# Mutating a minibinder against an Alistipes zinc-ribbon protein

The target is the transposase zinc-ribbon domain-containing protein from Alistipes.

Target sequence: MAYYPKPYAEILKLFPTEEKVFTLIFQAKTTYCGHCGGFSHIQQYRSNYRYVICRDCKKTTSILRETFLAKAHLDLRIWVYIIYATLYARHPTSYRWIMQELKINSYNTIWSAAHKIKAVSQRKDKYDDDVKILRAFKPFLAQV

Starting binder: GLSPRERLVLGDLQYRARMQRRTLATGRSDPDADGESEPISEEERAEFERWLAQTERAVAYLQARA

Predicted complex (target, then binder):
Amino acid sequence: MAYYPKPYAEILKLFPTEEKVFTLIFQAKTTYCGHCGGFSHIQQYRSNYRYVICRDCKKTTSILRETFLAKAHLDLRIWVYIIYATLYARHPTSYRWIMQELKINSYNTIWSAAHKIKAVSQRKDKYDDDVKILRAFKPFLAQV
Amino acid sequence: GLSPRERLVLGDLQYRARMQRRTLATGRSDPDADGESEPISEEERAEFERWLAQTERAVAYLQARA
């Protein structure tokens, strides 16, 4: 019987909205205001879930700032699938399979994302936000 | 002195500043799994300079409270 990776639809069941991915990332990072240095009154911004707001200085900052996802132009749930396919699928998932499953025509797009994910997975520093983010996905994506 | 949470935040900020300084010093992005990195653009350099200034202000704020 041929093995197939879990379909992208399984990721969509876990994360029905992109907002849920942003919320997980926000919760995983150590959050502080990059403008005033405060950390006690930082909240995910209700008007735009992609941002945090500092209640002290009222400035907003992207949740993805200074993370491996900062320049992501794709829906973050696509990134979650690539994390699954790269780190947690039972067998190595070919990039062509990932392209077909996600309906993405660019091999370089998948290759680049997978290699960023692999690079982060090799780091272990407890202060590294990328490490914290990647670890936060593990309970959802590791099916054992 | 700093609380345990403030010490964690300070450590995070100091690490972040170190990485920002490294990127500005090398002019290159973080390496991928094969050790490949890309030159940063002038716009990216300006972003890192702004981010480093912000990070250093936050470090100074917490260190003043230590």

Every structure and binding outcome here is a computed prediction, and none is measured.

## Valine in place of Leu13, glutamine in place of Ala33, tyrosine in place of Arg57

Q: Do these binder mutations give stronger, weaker or unchanged binding?

A: Weaker, by prediction. Neither this design nor the starting binder docks convincingly, so contacts cannot explain the difference. The start remains the parent sequence, the best so far and the basis for the next design.

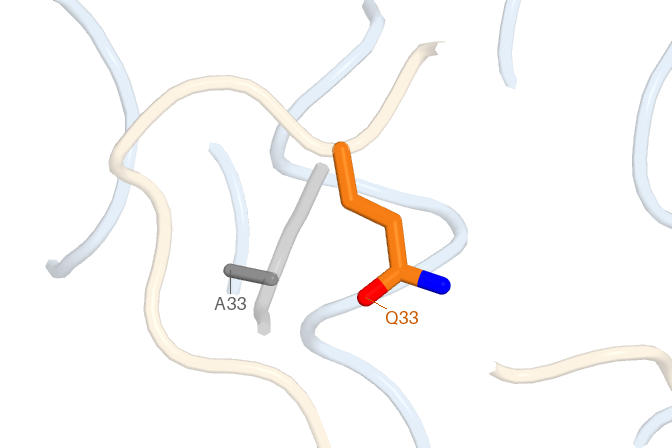
Glutamine in place of Ala33, with the old binder overlaid on the new pose (old side chain gray, new orange) and no target residue (blue in close-ups) near enough to draw. In every panel, a dashed line is a polar contact in that particular model; the text counts only contacts that most of the models share.

## Alanine in place of Asp12

Q: A colleague thinks this design binds more poorly than the parent sequence. Does it?

A: No, it is predicted to bind far more strongly. The binder now docks convincingly, with Ala12 in its first helix against target Thr30 and Tyr127. A methyl group probably fits where a charged carboxylate is costly to bury. The mutation is carried forward.

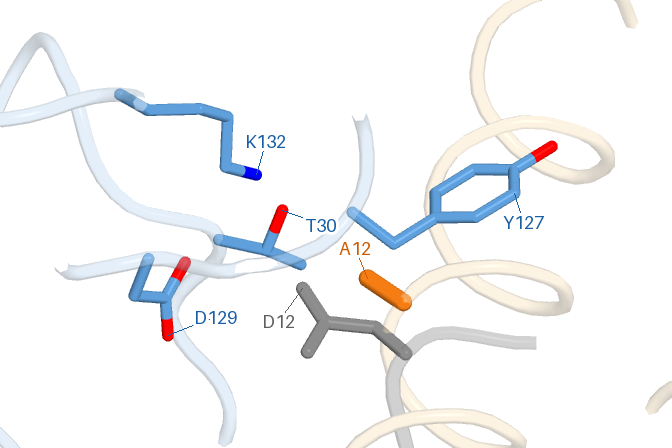
Alanine in place of Asp12, with target Thr30, Tyr127, Asp129 and Lys132.

## Leucine in place of Tyr15, aspartate in place of Gln54, serine in place of Leu62

Q: Are these mutations likely to harm binding?

A: Yes, the predicted harm is large, and no reliable binding mode remains. In the parent sequence, Tyr15 hydrogen-bonds to target Asp128, Gln54 bonds to the target's Gly34 backbone, and Leu62 rests on target Phe39. Losing any of these could matter.

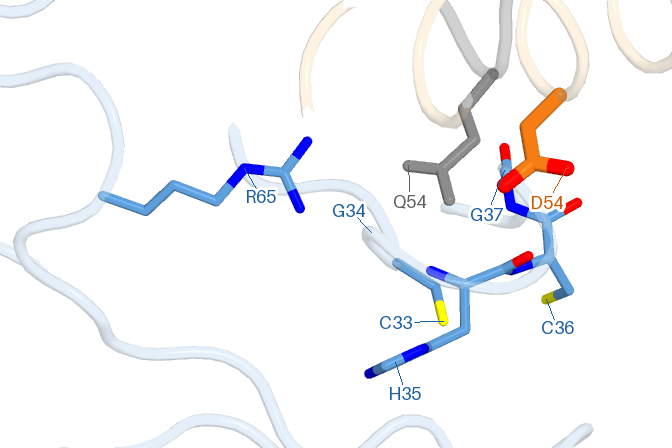
Aspartate in place of Gln54, overlaid on the earlier pose near target Gly34, His35 and Arg65.

## Leucine in place of Asp32 and Arg57, valine in place of Leu62

Q: Do these mutations affect binding at all?

A: Yes, they greatly weaken predicted binding and leave the binder's placement uncertain. Leucine cannot keep the salt bridges from loop residue Asp32 to target Lys116 and Arg123, and the shorter valine may miss target Phe39. Arg57 only grazes the target, but no mutation can be singled out.

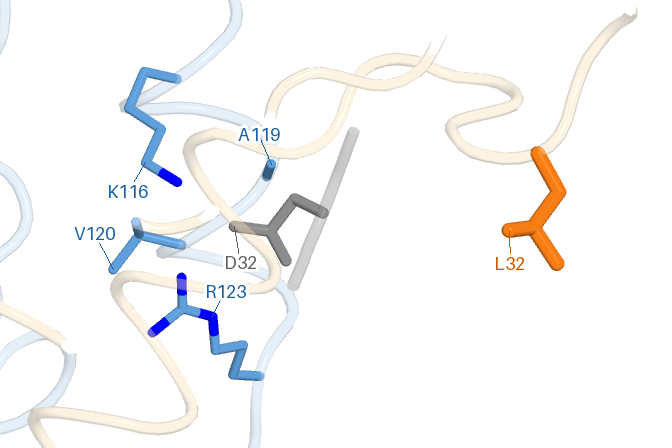
Leucine in place of Asp32, overlaid on the earlier pose near target Lys116, Ala119 and Arg123.

## Tyrosine in place of Leu8, lysine in place of Arg16, arginine in place of Asp30

Q: Can you tell whether these mutations damage the interface?

A: They are predicted to benefit binding. Tyr8 lies against target Tyr127, which leucine only brushes, and hydrogen-bonds to target Lys132 and the Lys126 backbone. Lys16 keeps the salt bridge to target Asp129, adds one to Glu66 and avoids arginine's closeness to Lys29. Position 30 trades a bridge to target Lys116 for one to Asp128, despite nearing positive Arg123. Packing and charge pairing may both contribute, and all three mutations are kept.

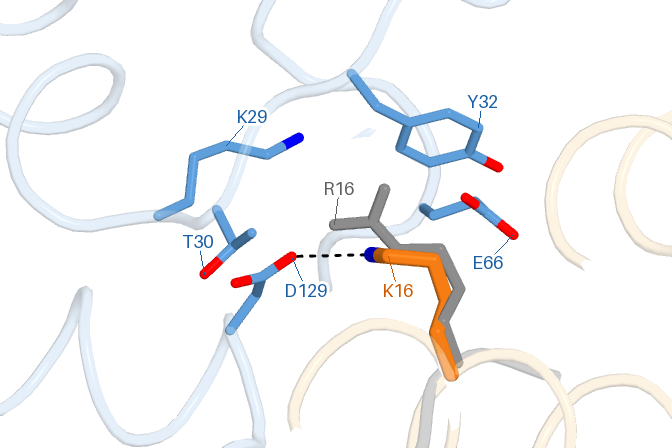
Lysine in place of Arg16, with target Lys29, Tyr32, Glu66 and Asp129.

## Phenylalanine in place of Leu13, arginine in place of Gln20, isoleucine in place of Thr55

Q: Any binding penalty from these mutations?

A: Yes, a predicted penalty. Phe13 reaches beyond target Tyr32 to Thr30 and Phe39, and Arg20 turns a hydrogen bond to target Glu66 into a salt bridge. Ile55, however, lacks the hydroxyl that bonds to target Tyr32. That loss, or crowding, may outweigh the gains.

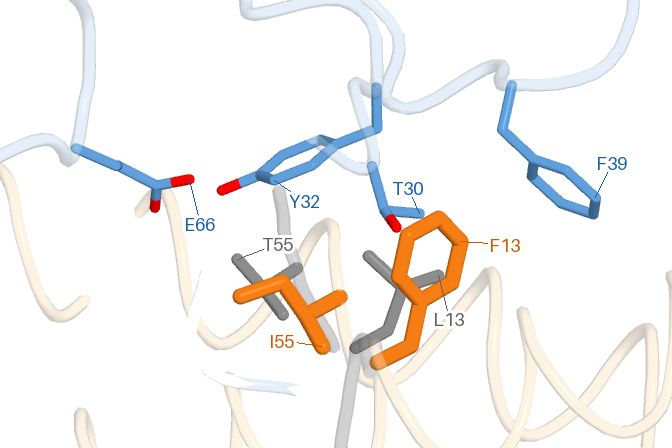
Phenylalanine in place of Leu13 and isoleucine in place of Thr55, with target Thr30, Tyr32 and Phe39.

## Alanine in place of Lys16, aspartate in place of Arg30, valine in place of Ala33

Q: Which bin fits this design: stronger, weaker or no change?

A: Much weaker in the prediction, with no dependable docking. The mutations remove the positive charges that pair with target Glu66, Asp129 and Asp128, a plausible cause. Valine also adds bulk where Ala33 meets target Lys118.

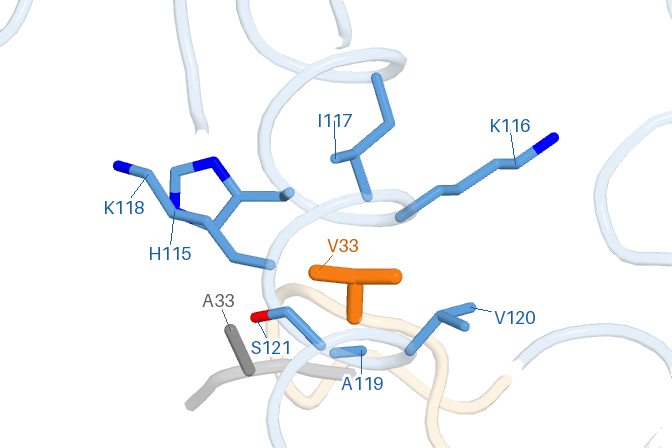
Valine in place of Ala33, overlaid on the earlier pose near target His115, Lys118 and Ala119.

## Alanine in place of Gly11 and Tyr61, arginine in place of Trp51

Q: Is it true, as a colleague suspects, that this design binds less well?

A: No, modelled binding is stronger. Ala11 settles against target Tyr127 and may steady the first helix. In the second helix, Arg51 keeps tryptophan's contact with target Glu66, though near positive Arg65, while Ala61 gives up only a glancing contact. The binder's loop also gains contacts with target His115 and Gln122. The mutations share the credit and join the parent sequence.

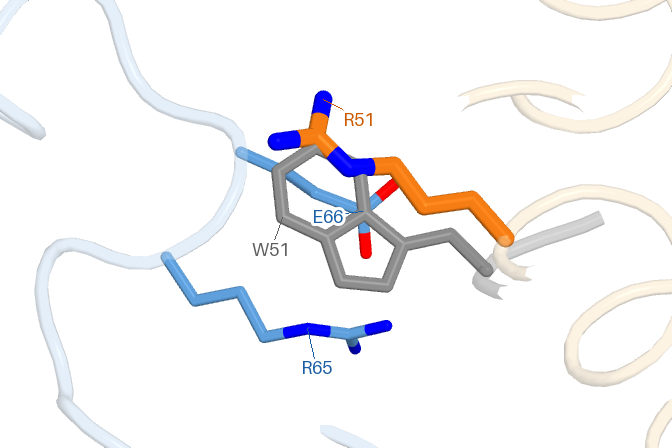
Arginine in place of Trp51, with target Arg65 and Glu66.

## Arginine in place of Ala12, glutamate in place of Asp32, tyrosine in place of Asp34

Q: Is this combination likely to be harmful?

A: Yes, predicted binding falls sharply. Arg12 bridges to target Asp129 and Tyr34 hydrogen-bonds to target His115, but binder Ala33 loses its hold on target His115 and Gln122. The larger side chains may disturb the close fit.

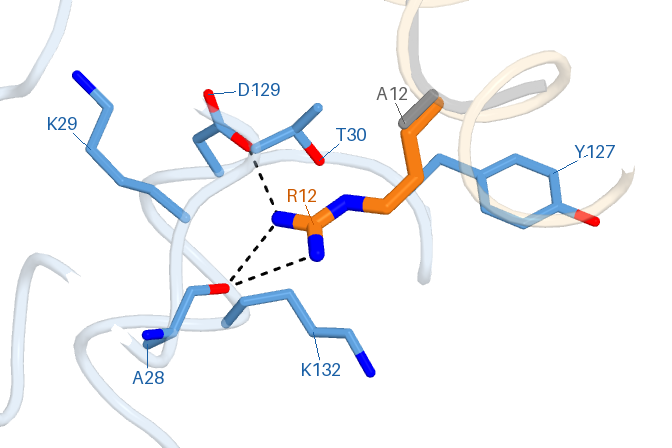
Arginine in place of Ala12, with target Ala28, Thr30, Tyr127 and Asp129.

## Leucine in place of Gln54

Q: Does this mutation do anything to binding?

A: Not really, it is predicted to be neutral and is not kept. Hydrogen bonds to target Arg65 and the Gly34 backbone disappear, while leucine lies against target Gly34 and Cys36. Those bonds appear replaceable.

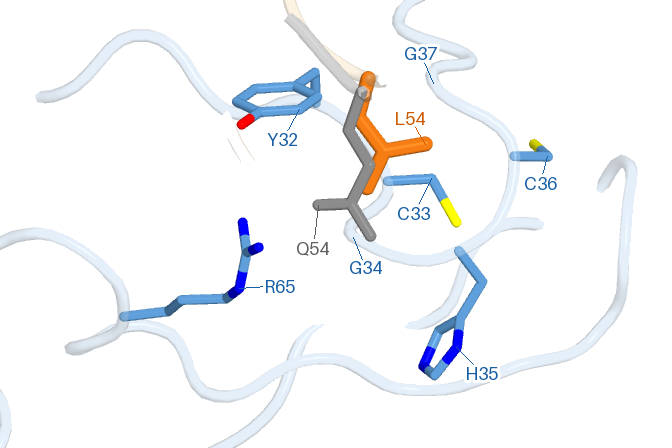
Leucine in place of Gln54, with target Gly34, Cys36 and Arg65.

## Glutamine in place of Tyr15 and Arg30, tryptophan in place of Arg57

Q: Would these mutations damage the interface?

A: Yes, binding is expected to suffer greatly. The glutamines hydrogen-bond to target Asp125 and Arg123, and Trp57 to the target's Cys36 backbone. Yet binder positions 15 and 30 both let go of target Asp128, which may matter more.

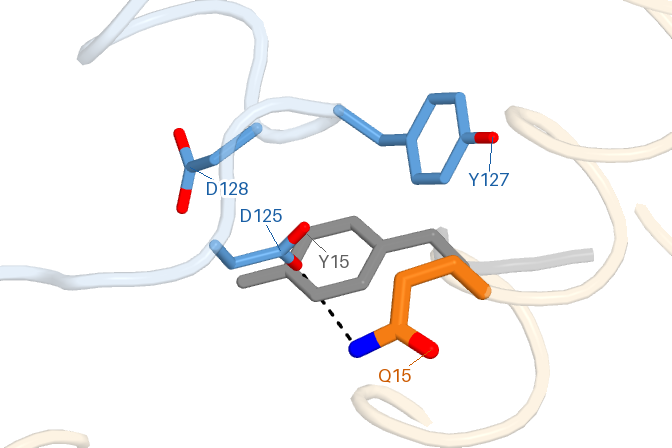
Glutamine in place of Tyr15, with target Asp125, Tyr127 and Asp128.

## Glutamate in place of Ala12

Q: Is there a binding penalty here?

A: Yes, a large predicted one. Glu12 gains a hydrogen bond to target Thr30 and a salt bridge to Lys132, while binder Ala33 loses its bond to target Gln122. This single mutation suggests that staying small and uncharged here outweighs new polar contacts.

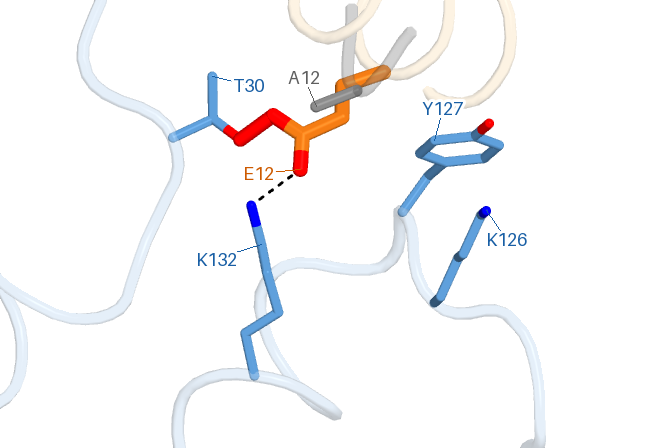
Glutamate in place of Ala12, with target Thr30, Tyr127 and Lys132.

## Arginine in place of Tyr15

Q: How would you sort this design: stronger, weaker or unchanged?

A: Weaker, as computed. Arginine bridges to target Asp125 and still touches Tyr127, but loses tyrosine's packing and hydrogen bond with Asp128. A complementary charge apparently cannot replace the ring and its hydroxyl.

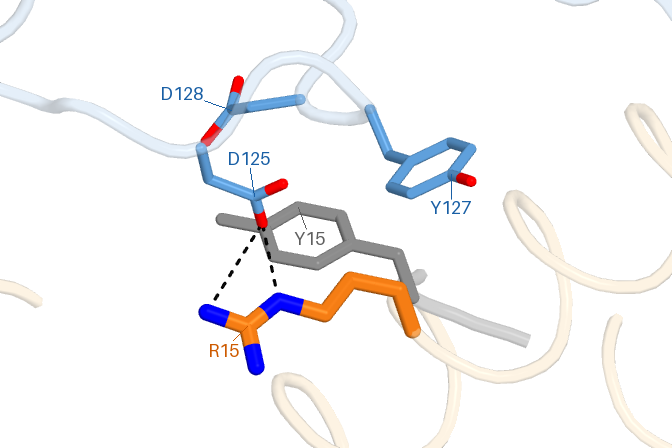
Arginine in place of Tyr15, with target Asp125, Tyr127 and Asp128.

## Arginine in place of Tyr8, leucine in place of Ala12, asparagine in place of Asp32

Q: A colleague expects poorer binding than the parent sequence gives. Do you agree?

A: Yes, predicted binding is far poorer. Position 8 loses target Tyr127, position 32 leaves target His115, and Leu12 extends to target Asp129. Hydrogen bonds to target Glu66 and Gln122 also vanish, perhaps because bulk at position 12 shifts the binder.

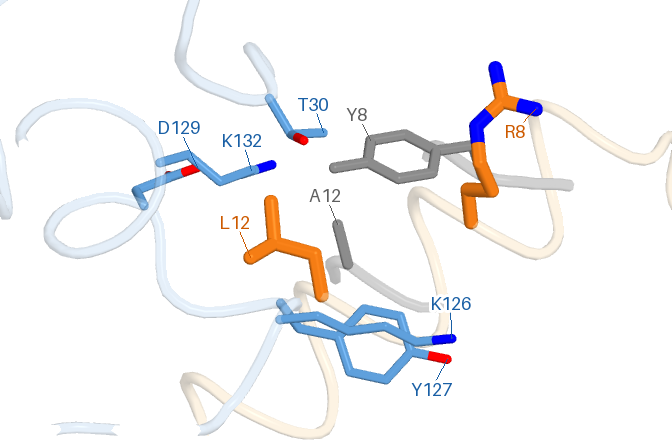
Leucine in place of Ala12 and arginine in place of Tyr8, with target Thr30, Tyr127 and Asp129.

## Glycine in place of Lys16, asparagine in place of Gln20, glutamate in place of Arg57

Q: Is harm to binding likely from this set?

A: Yes, severe harm is predicted, with no trustworthy placement. Glycine removes the bridges to target Glu66 and Asp129 and may loosen the helix. Asparagine may also be too short to keep glutamine's bond to target Glu66.

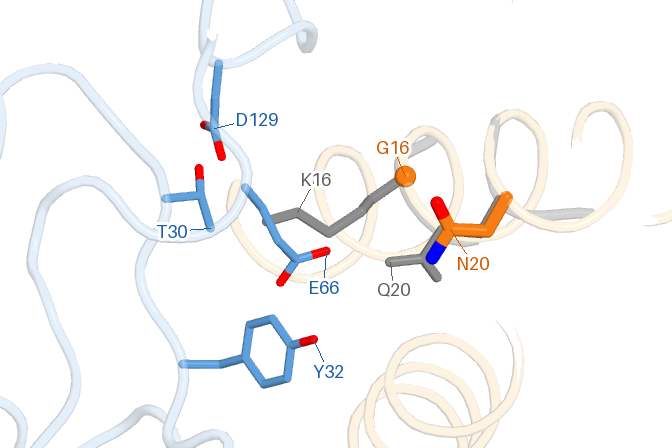
Glycine in place of Lys16 and asparagine in place of Gln20, overlaid on the earlier pose near target Tyr32, Glu66 and Asp129.

## Asparagine in place of Arg51

Q: Does this mutation change binding at all?

A: Hardly, according to the prediction. Asparagine replaces a like-charge encounter with target Arg65 by a hydrogen bond and still touches Glu66. The position seems tolerant, and the parent sequence keeps arginine.

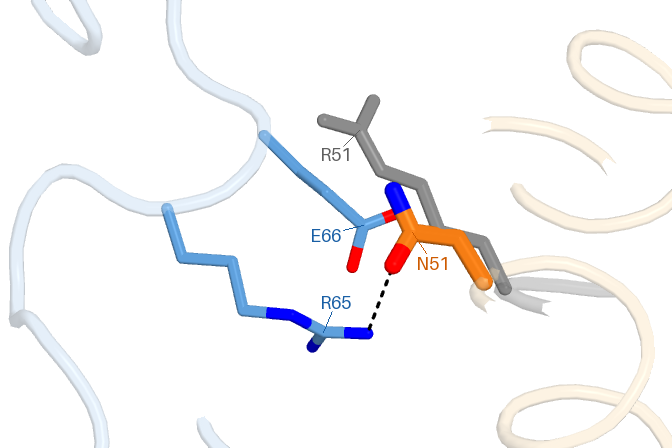
Asparagine in place of Arg51, with target Arg65 and Glu66.

## Isoleucine in place of Val9, leucine in place of Ala12, glutamate in place of Lys16

Q: Could you say whether this combination damages the interface?

A: Predicted binding suffers badly, and no credible complex emerges. Glu16 would face the target's acidic Glu66 and Asp129, inviting repulsion. The larger residues at binder positions 9 and 12 may also crowd target Thr30.

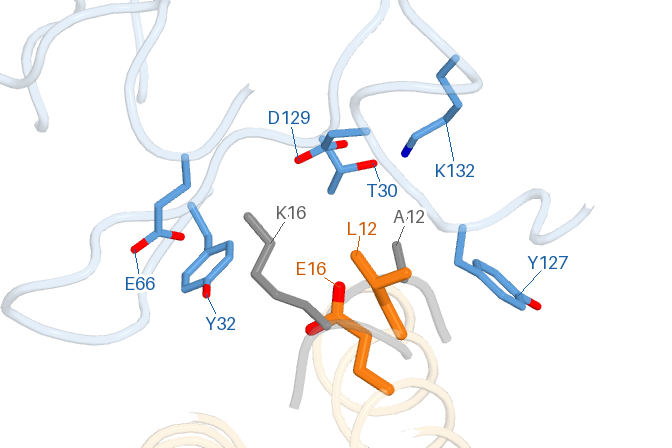
Leucine in place of Ala12 and glutamate in place of Lys16, with target Thr30, Glu66, Tyr127 and Asp129.

## Leucine in place of Arg5, aspartate in place of Arg30, arginine in place of Asp34

Q: Do these mutations carry any binding penalty?

A: Yes, modelled binding weakens. Leu5 meets target Phe39 more fully, but position 30 loses its bridge to target Asp128, and Arg34 only skims the surface. Binder Asp32 and Ala33 also leave target His115, so losses in the loop may dominate.

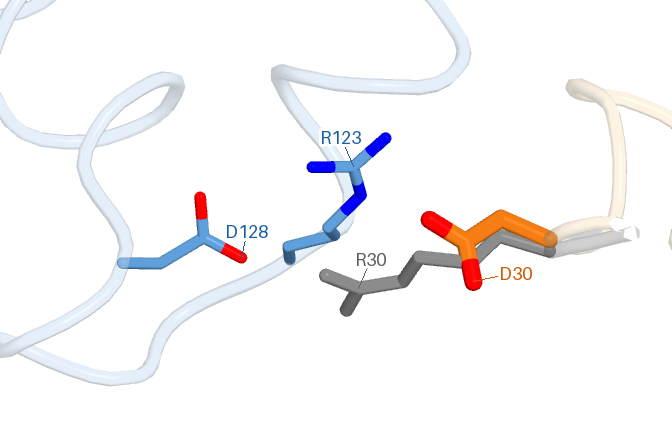
Aspartate in place of Arg30, with target Arg123 and Asp128.

## Phenylalanine in place of Ala11

Q: Stronger binder, weaker binder or no change?

A: No appreciable predicted change, so alanine stays. Both side chains rest against target Tyr127, suggesting room for a ring but little reward.

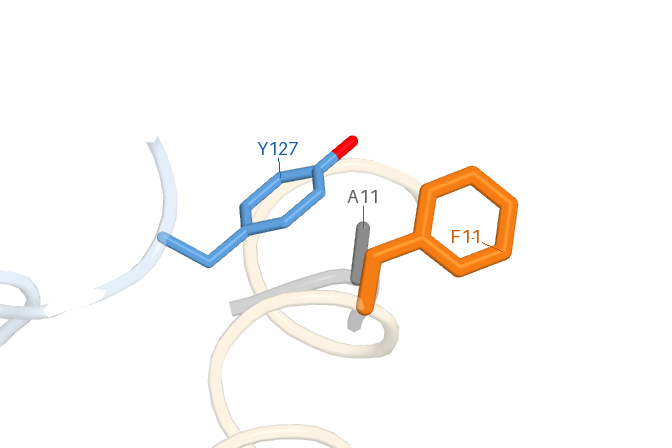
Phenylalanine in place of Ala11, with target Tyr127.

## What this target wants from a binder

The best design carries Tyr8, Ala11, Ala12, Lys16, Arg30, Arg51 and Ala61. It has a confidently modelled interface and is predicted to bind far better than the start.

Final sequence: GLSPRERYVLAALQYKARMQRRTLATGRSRPDADGESEPISEEERAEFERRLAQTERAVAALQARA

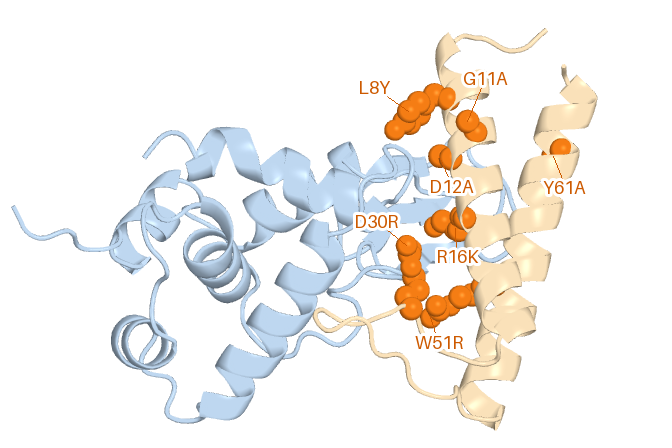
The final complex, with the target pale blue, the binder pale orange and side chains that differ from the start as orange spheres.

The predictions favor a first helix fitted closely against target Thr30 and Tyr127. Single mutations give the clearest support for a small alanine at binder position 12 and for Tyr15, which reaches target Asp128. Combined mutations suggest keeping positive charges at binder position 16, between target Glu66 and Asp129, and at position 30, beside target Asp128. More tentatively, they support Tyr8 against target Tyr127, Thr55 bonded to target Tyr32, and Leu62 on target Phe39. Binder positions 11, 51 and 54 tolerate the single mutations tried.

The predictions disfavor bulk or charge at position 12, loss of the ring at 15, and neutral or acidic residues at 16, even when a design gains other contacts.